The target, a bacterial HxlR family transcriptional regulator: MKPTSKTNKENLKPCPRTLCPVATTLELISGKWKGIILYHLFTGDKRFSELKTLIEGVTHRSLTLQLRELEADGLITRTVFPVIPPHVEYALSPLGRTMEPIINAMYDWGVAYNTRQVDNMPTVQGNQ

The starting antibody Fv: VH: QVQLQQPGAELVKPGASVKLSCKASGYTFTFDAMHWVKQRPGRGLEWIGRIFTYLDYAKYNEKFKSKATLTVDKPSSTAYMQLSSLTSEDSAVYYCARTDILSPTYFDYWGQGTTVTVSS VL: QAVVTQESALTTSPGETVTLTCRSSTGALANDQAVNWVQEKPDHLFTGLIGGTSNRLPGVPARFSGSLIGNKAALTITGAQTEDEAIYFCALYPHFIWVFGGGTKLTVL

Structure prediction before any mutation:
């Protein structure tokens, strides 16, 4: 296809499903655990067992799958150290580290949302 | 050679605002964050906040949310912190410091600090 | 908020090994905290030493090492030198907020 007759700014208004930048981000971090995994890796490299302990409710199978997807998408790296028994750590890749503002914003929004849910709870004991 | 350049001193009146600068040289803003740190004698270091230069997105210590505003000017590789409604409690040395986002997080370069004196 | 605690002062001699410690009030250093160490020399000269608990920054002398010891972070100077006289701060990163310790003044006599 030849160049369009319009500027790039004018052609960026639609957010088609396959070209929407929001969809790009969602495909990389969607799922119950991927954002939480990234969150915990910003403070340091972690072994599988450390991540499983930090992420309440995740199954071994779910954690394994989502770590492999994050690695396949280039957001984390898996390092096997040549020791006995083998030492495996997960770390953010350079690309994965650039997502820190996104994960930070998700955390901050979640805190504000949870605070609003508590403030909207009816008071059972009446007025004080 | 990477350097973070800050003016040495600012003398300001109570109630005014001041905008502190941190000019980076020896690199251009890419995937990094610029942090601001307050030091008062005998009080250690207080982290004010940071700005992710590539997204112009700032995170603040809650203590400083109403006091400080962080911005960047990418073309000049300069980070700014504006301090508002100055009081004597704001008299301190203010540092900028960098973290390279593409590596494990650590503060690799520090400015020499700007001494802010708030006096009537 | 987490409170980060360091020794206020330590004294050592040239050639000695000295260890500075850093503790969080939450006690969570082993699992979800990366510890940073920063050196302040006279005239507000700050230099990064250690990131990610144990990773020495480029150009930092090999005598500086970082580790976790129990529930504390440690900065060890093996074979201290007179130029190591400085104030040493540790910093933690809980929930996207940096928290600095009060600093340890190291005297080398």

The site is mostly helical, combining the target's stretch from P94 to D108 with residues around Y39 to K46 and E50 to L54. Antibody residues are marked heavy or light and numbered sequentially along each chain, while unmarked residues are the target's. All structures and binding effects here are computed, and none is measured. Each mutant is built on the incumbent, the best design so far, and compared with it.

Q: Does heavy F52Y + heavy Y54F + light Y93G + light F96M give the target a stronger partner?

A: No, a far weaker one is predicted. In the incumbent, heavy F52 lies against E100 and P101, heavy Y54 hydrogen-bonds to the T98 backbone, light Y93 bonds to E100, and light F96 nestles among Y39, F42, I103 and Y107. The mutant has no reliable placement. Lost rings and hydroxyls may explain this, but no single mutation can be blamed.

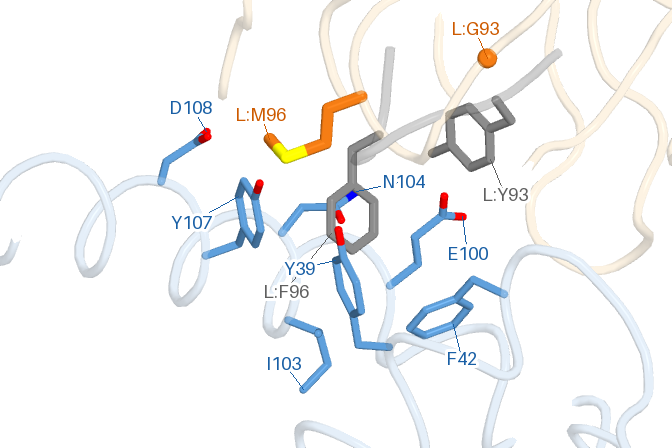
Light F96M and light Y93G near Y39, F42, E100 and Y107, with old side chains gray, new ones orange and target residues blue. Here and below, any dashes link polar atoms that lie close in one sampled model; a bond that most other predictions lack is treated as absent in the text.

Q: Does heavy L102E + light Y93V sacrifice binding strength?

A: Yes, predicted strength falls steeply. Heavy L102 normally rests on P94, a nonpolar surface that offers glutamate little, and valine cannot reproduce the hydrogen bond from light Y93 to E100. Either could matter, though the mutant's pose is too uncertain to tell.

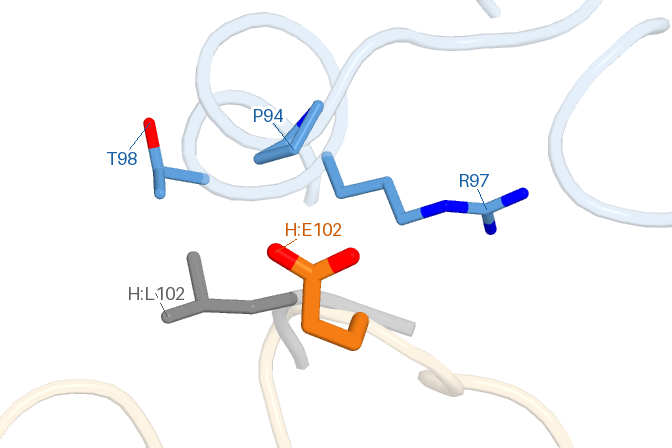
Heavy L102E near P94, R97 and T98, with the mutant laid onto the incumbent's pose.

Q: Does heavy F52L + heavy Y54H undermine what the incumbent does well?

A: Yes, it badly undermines modelled binding. Both original rings cover P101, and aromatic faces pack well against proline. Leucine has no such face, and histidine is shorter and more polar than tyrosine. That is a plausible reason why no dependable pose emerges.

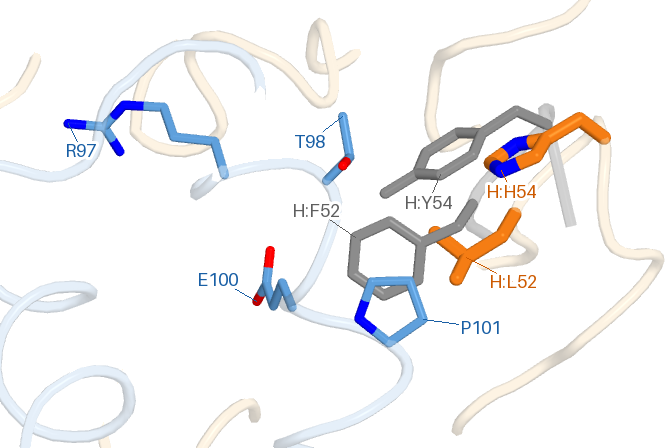
Heavy Y54H and heavy F52L beside R97, T98, E100 and P101.

Q: Which binds more tightly, the incumbent or heavy F31L + heavy R50L + light D32N + light A34L?

A: The incumbent, by prediction. There, heavy F31 leans on T98, heavy R50 hydrogen-bonds to N104, light D32 grazes T43, K46 and L54, and light A34 meets T43 backbone to backbone. Leucine cannot replace the arginine's bond and may crowd T43, but the mutant's uncertain placement leaves the cause open.

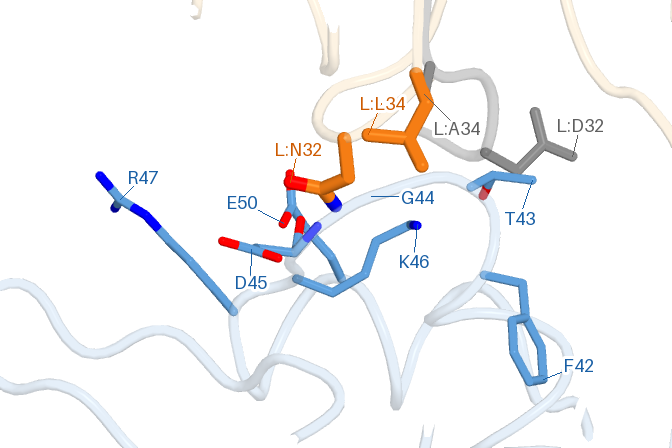
Light D32N and light A34L near T43, D45 and K46, with the mutant laid onto the incumbent's pose.

Q: Should we expect heavy I101V + light A34G to boost binding?

A: Yes, a boost is predicted, and this becomes the incumbent. Heavy V101 still packs against R97, while light G34 gives up packing on T43 but keeps the backbone bond. New hydrogen bonds join the heavy S103 backbone to R97, and light N31 to the D45 backbone. Smaller side chains may let the loops settle closer.

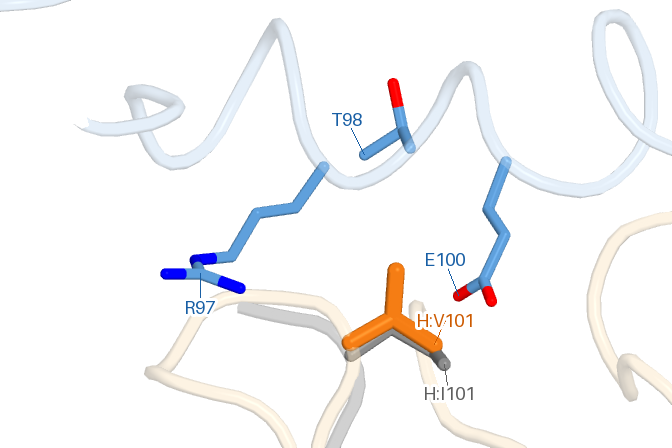
Heavy I101V beside R97, T98 and E100.

Q: Does heavy L55A + heavy S103G make a stronger partner?

A: No, the computed partner is weaker. Heavy A55 still touches P101 and heavy G103 keeps the backbone bond to R97, but heavy P104 loses its packing there. Alanine probably covers the proline less well, and glycine may loosen the loop.

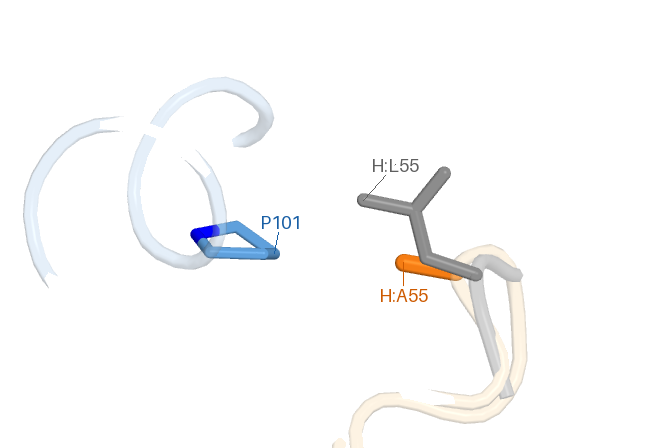
Heavy L55A beside P101.

Q: Is binding strength sacrificed by heavy Y54F + heavy V101L?

A: Yes, predicted strength drops. Lacking the hydroxyl, heavy F54 loses both the hydrogen bond and the packing at T98, keeping only P101. Heavy L101 moves from R97 to P101. Light F96 gains contact with F42 as light D32 leaves L54. The weakened hold on R97 and T98 is a likely cost.

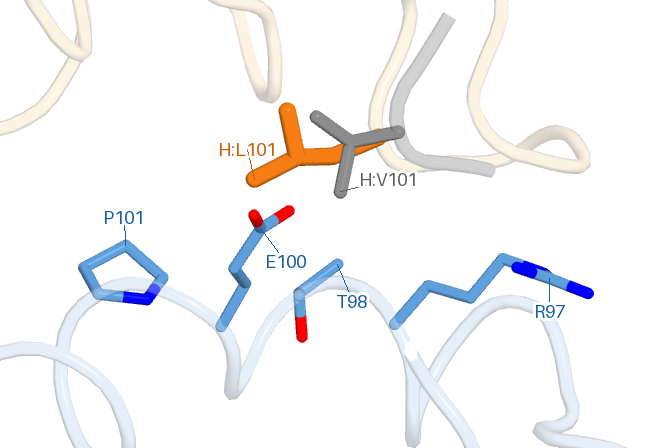
Heavy V101L near R97, T98, E100 and P101.

Q: Does heavy F52L + light G34W undercut the incumbent?

A: Yes, severely, in the prediction, and no trustworthy pose remains. The ring against E100 and P101 is removed again, while the largest side chain replaces a glycine whose backbone bonds to T43. Lost packing, crowding or both could be responsible.

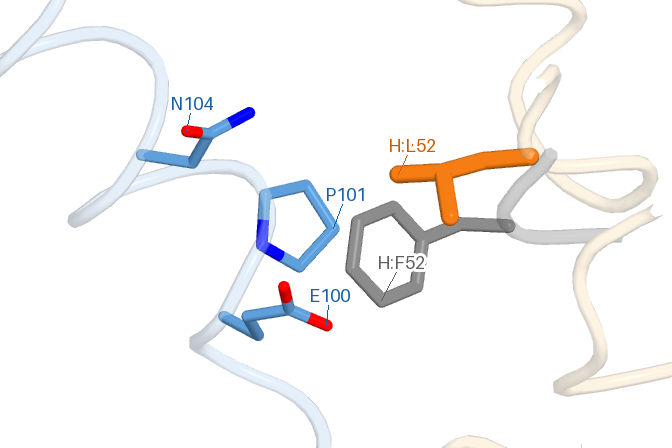
Heavy F52L near E100, P101 and N104.

Q: Between heavy D100E and the incumbent, which holds the target more tightly?

A: The incumbent is predicted to. Neither acid makes steady contact with the target, yet the mutant loses the bonds from heavy S103 to R97 and from light N31 to D45. The extra methylene presumably acts indirectly, perhaps by reshaping CDR-H3.

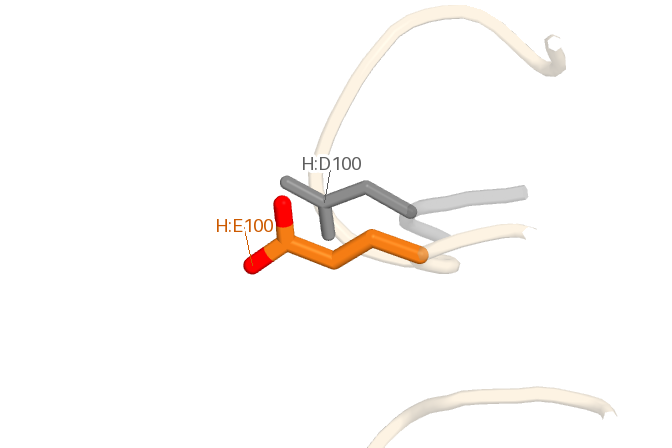
Heavy D100E, with no target residue close enough to be drawn.

Q: Is a boost likely from heavy F52K + light Y93D?

A: No, expect a large decline, with no reliable pose. Lysine could in principle pair with E100, but it removes the ring covering P101. Aspartate, meanwhile, puts a negative charge where tyrosine bonds to that same glutamate, which invites repulsion.

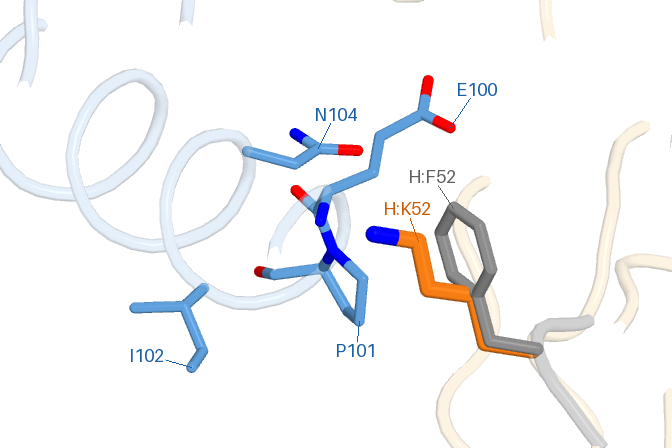
Heavy F52K near E100, P101 and N104, with the mutant laid onto the incumbent's pose.

Q: Does the target find a stronger partner in heavy T28D?

A: Yes, a stronger one is predicted, and it takes over as incumbent. Heavy position 28 has no steady target contact before or after. Elsewhere, heavy Y106 gains a hydrogen bond to the F42 backbone, while the backbone bonds from heavy S103 to R97 and light G34 to T43 disappear. These contacts do not clearly explain the gain.

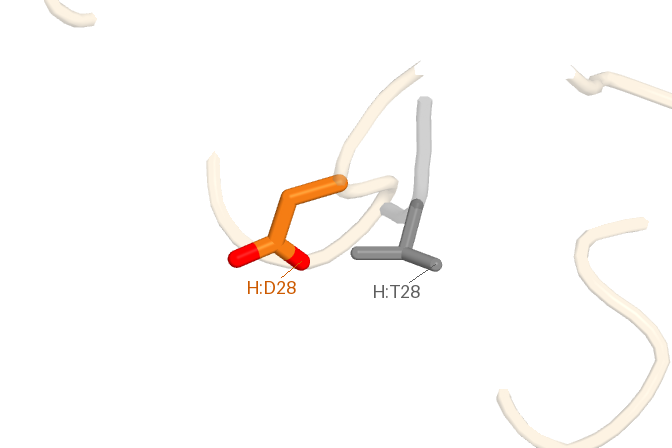
Heavy T28D, with no target residue near enough to show.

Q: Does heavy F31I + heavy Y57F cost binding strength?

A: Yes, the predicted cost is large. Heavy I31 loses the contact with T98, and heavy F57 keeps P101 but leaves N104 and A105. The damage spreads: heavy Y54 loses its T98 backbone bond and P101 packing, and heavy V101 leaves T98. Conservative-looking swaps apparently unsettle a whole cluster.

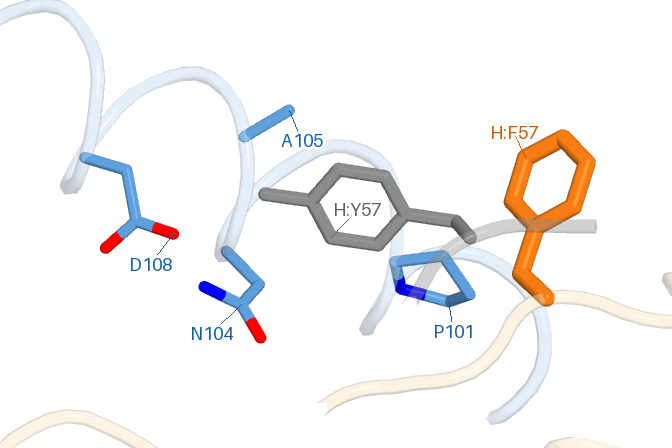
Heavy Y57F near P101, N104, A105 and D108.

Q: Does heavy P104K + light P94G undermine the incumbent's strengths?

A: No, it is predicted to build on them, and becomes the incumbent. Heavy K104 retains the packing on R97 and adds a salt bridge with D45. Light position 94 has no steady contact either way. Light N31 drops its bond to D45 and replaces light D32 against L54. The charge pair is an attractive explanation, although removing either proline could also help the loops adjust.

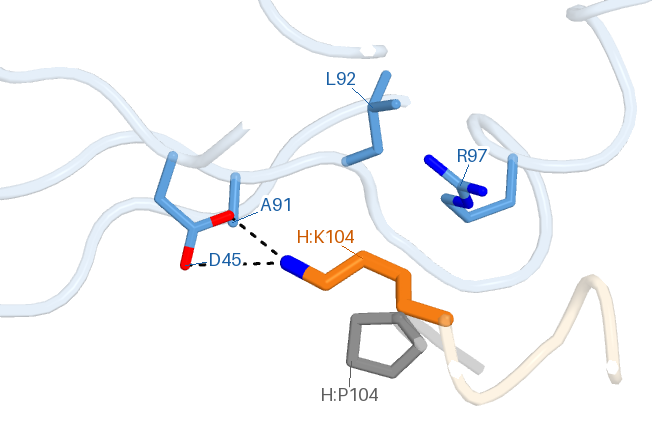
Heavy P104K near D45, A91, L92 and R97.

Q: Which is the tighter binder, heavy D56G + heavy T99S + heavy S103E + light W98Y or the incumbent?

A: The mutant is, as modelled, so all its mutations are kept. None of these positions has steady target contact beforehand, and afterward only heavy E103 brushes R97. The heavy V101 backbone gains a hydrogen bond to R97, while heavy K104 comes close to that arginine's like charge. The glutamate may offset this repulsion, but its share of the gain is unknown.

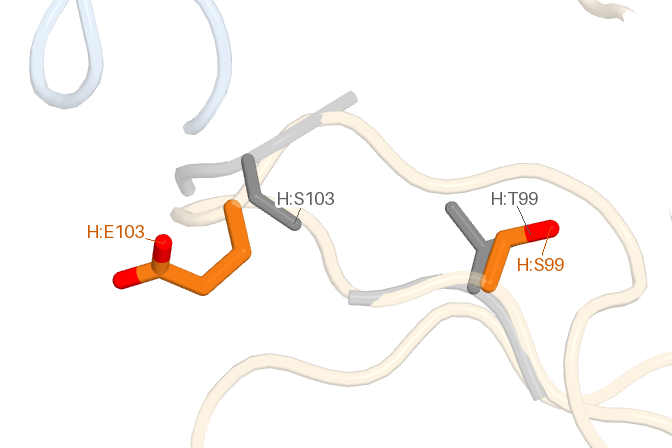
Heavy S103E and heavy T99S, with no target residue close enough to be drawn.

That last mutant is the best overall, with a confidently modelled interface and predicted binding far better than the start's. It carries heavy T28D + D56G + T99S + I101V + S103E + P104K and light A34G + P94G + W98Y.

Its sequence: VH: QVQLQQPGAELVKPGASVKLSCKASGYDFTFDAMHWVKQRPGRGLEWIGRIFTYLGYAKYNEKFKSKATLTVDKPSSTAYMQLSSLTSEDSAVYYCARSDVLEKTYFDYWGQGTTVTVSS VL: QAVVTQESALTTSPGETVTLTCRSSTGALANDQGVNWVQEKPDHLFTGLIGGTSNRLPGVPARFSGSLIGNKAALTITGAQTEDEAIYFCALYGHFIYVFGGGTKLTVL

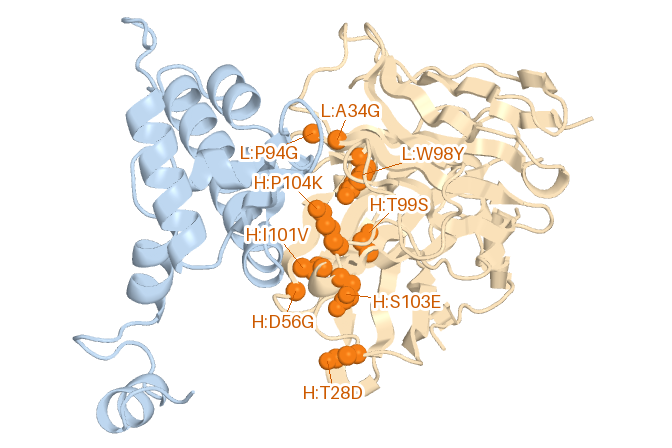
The whole final complex, with the target pale blue, the antibody pale orange and side chains that differ from the start as orange spheres.

What, then, does this target want? The predictions favor aromatic and nonpolar cover over T98 and P101, supplied by heavy F31, F52, Y54, L55 and Y57, with heavy L102 on P94 and light F96 against Y39, I103 and Y107. They favor keeping polar partners around that core: heavy Y54 for the T98 backbone, light Y93 for E100, heavy R50 for N104, heavy K59 for D108 and light H95 for Y39 and Y107.

At the edges, they favor compact residues at heavy 101 and light 34, loop backbone within reach of R97, and a lysine at heavy 104 facing D45. Away from direct contact, aspartate is preferred at both heavy 28 and heavy 100. The things to avoid are stripping rings or hydroxyls from the core, adding bulk beside T43 and pointing an acid at E100, though each of those lessons is inferred from mutations made in combination.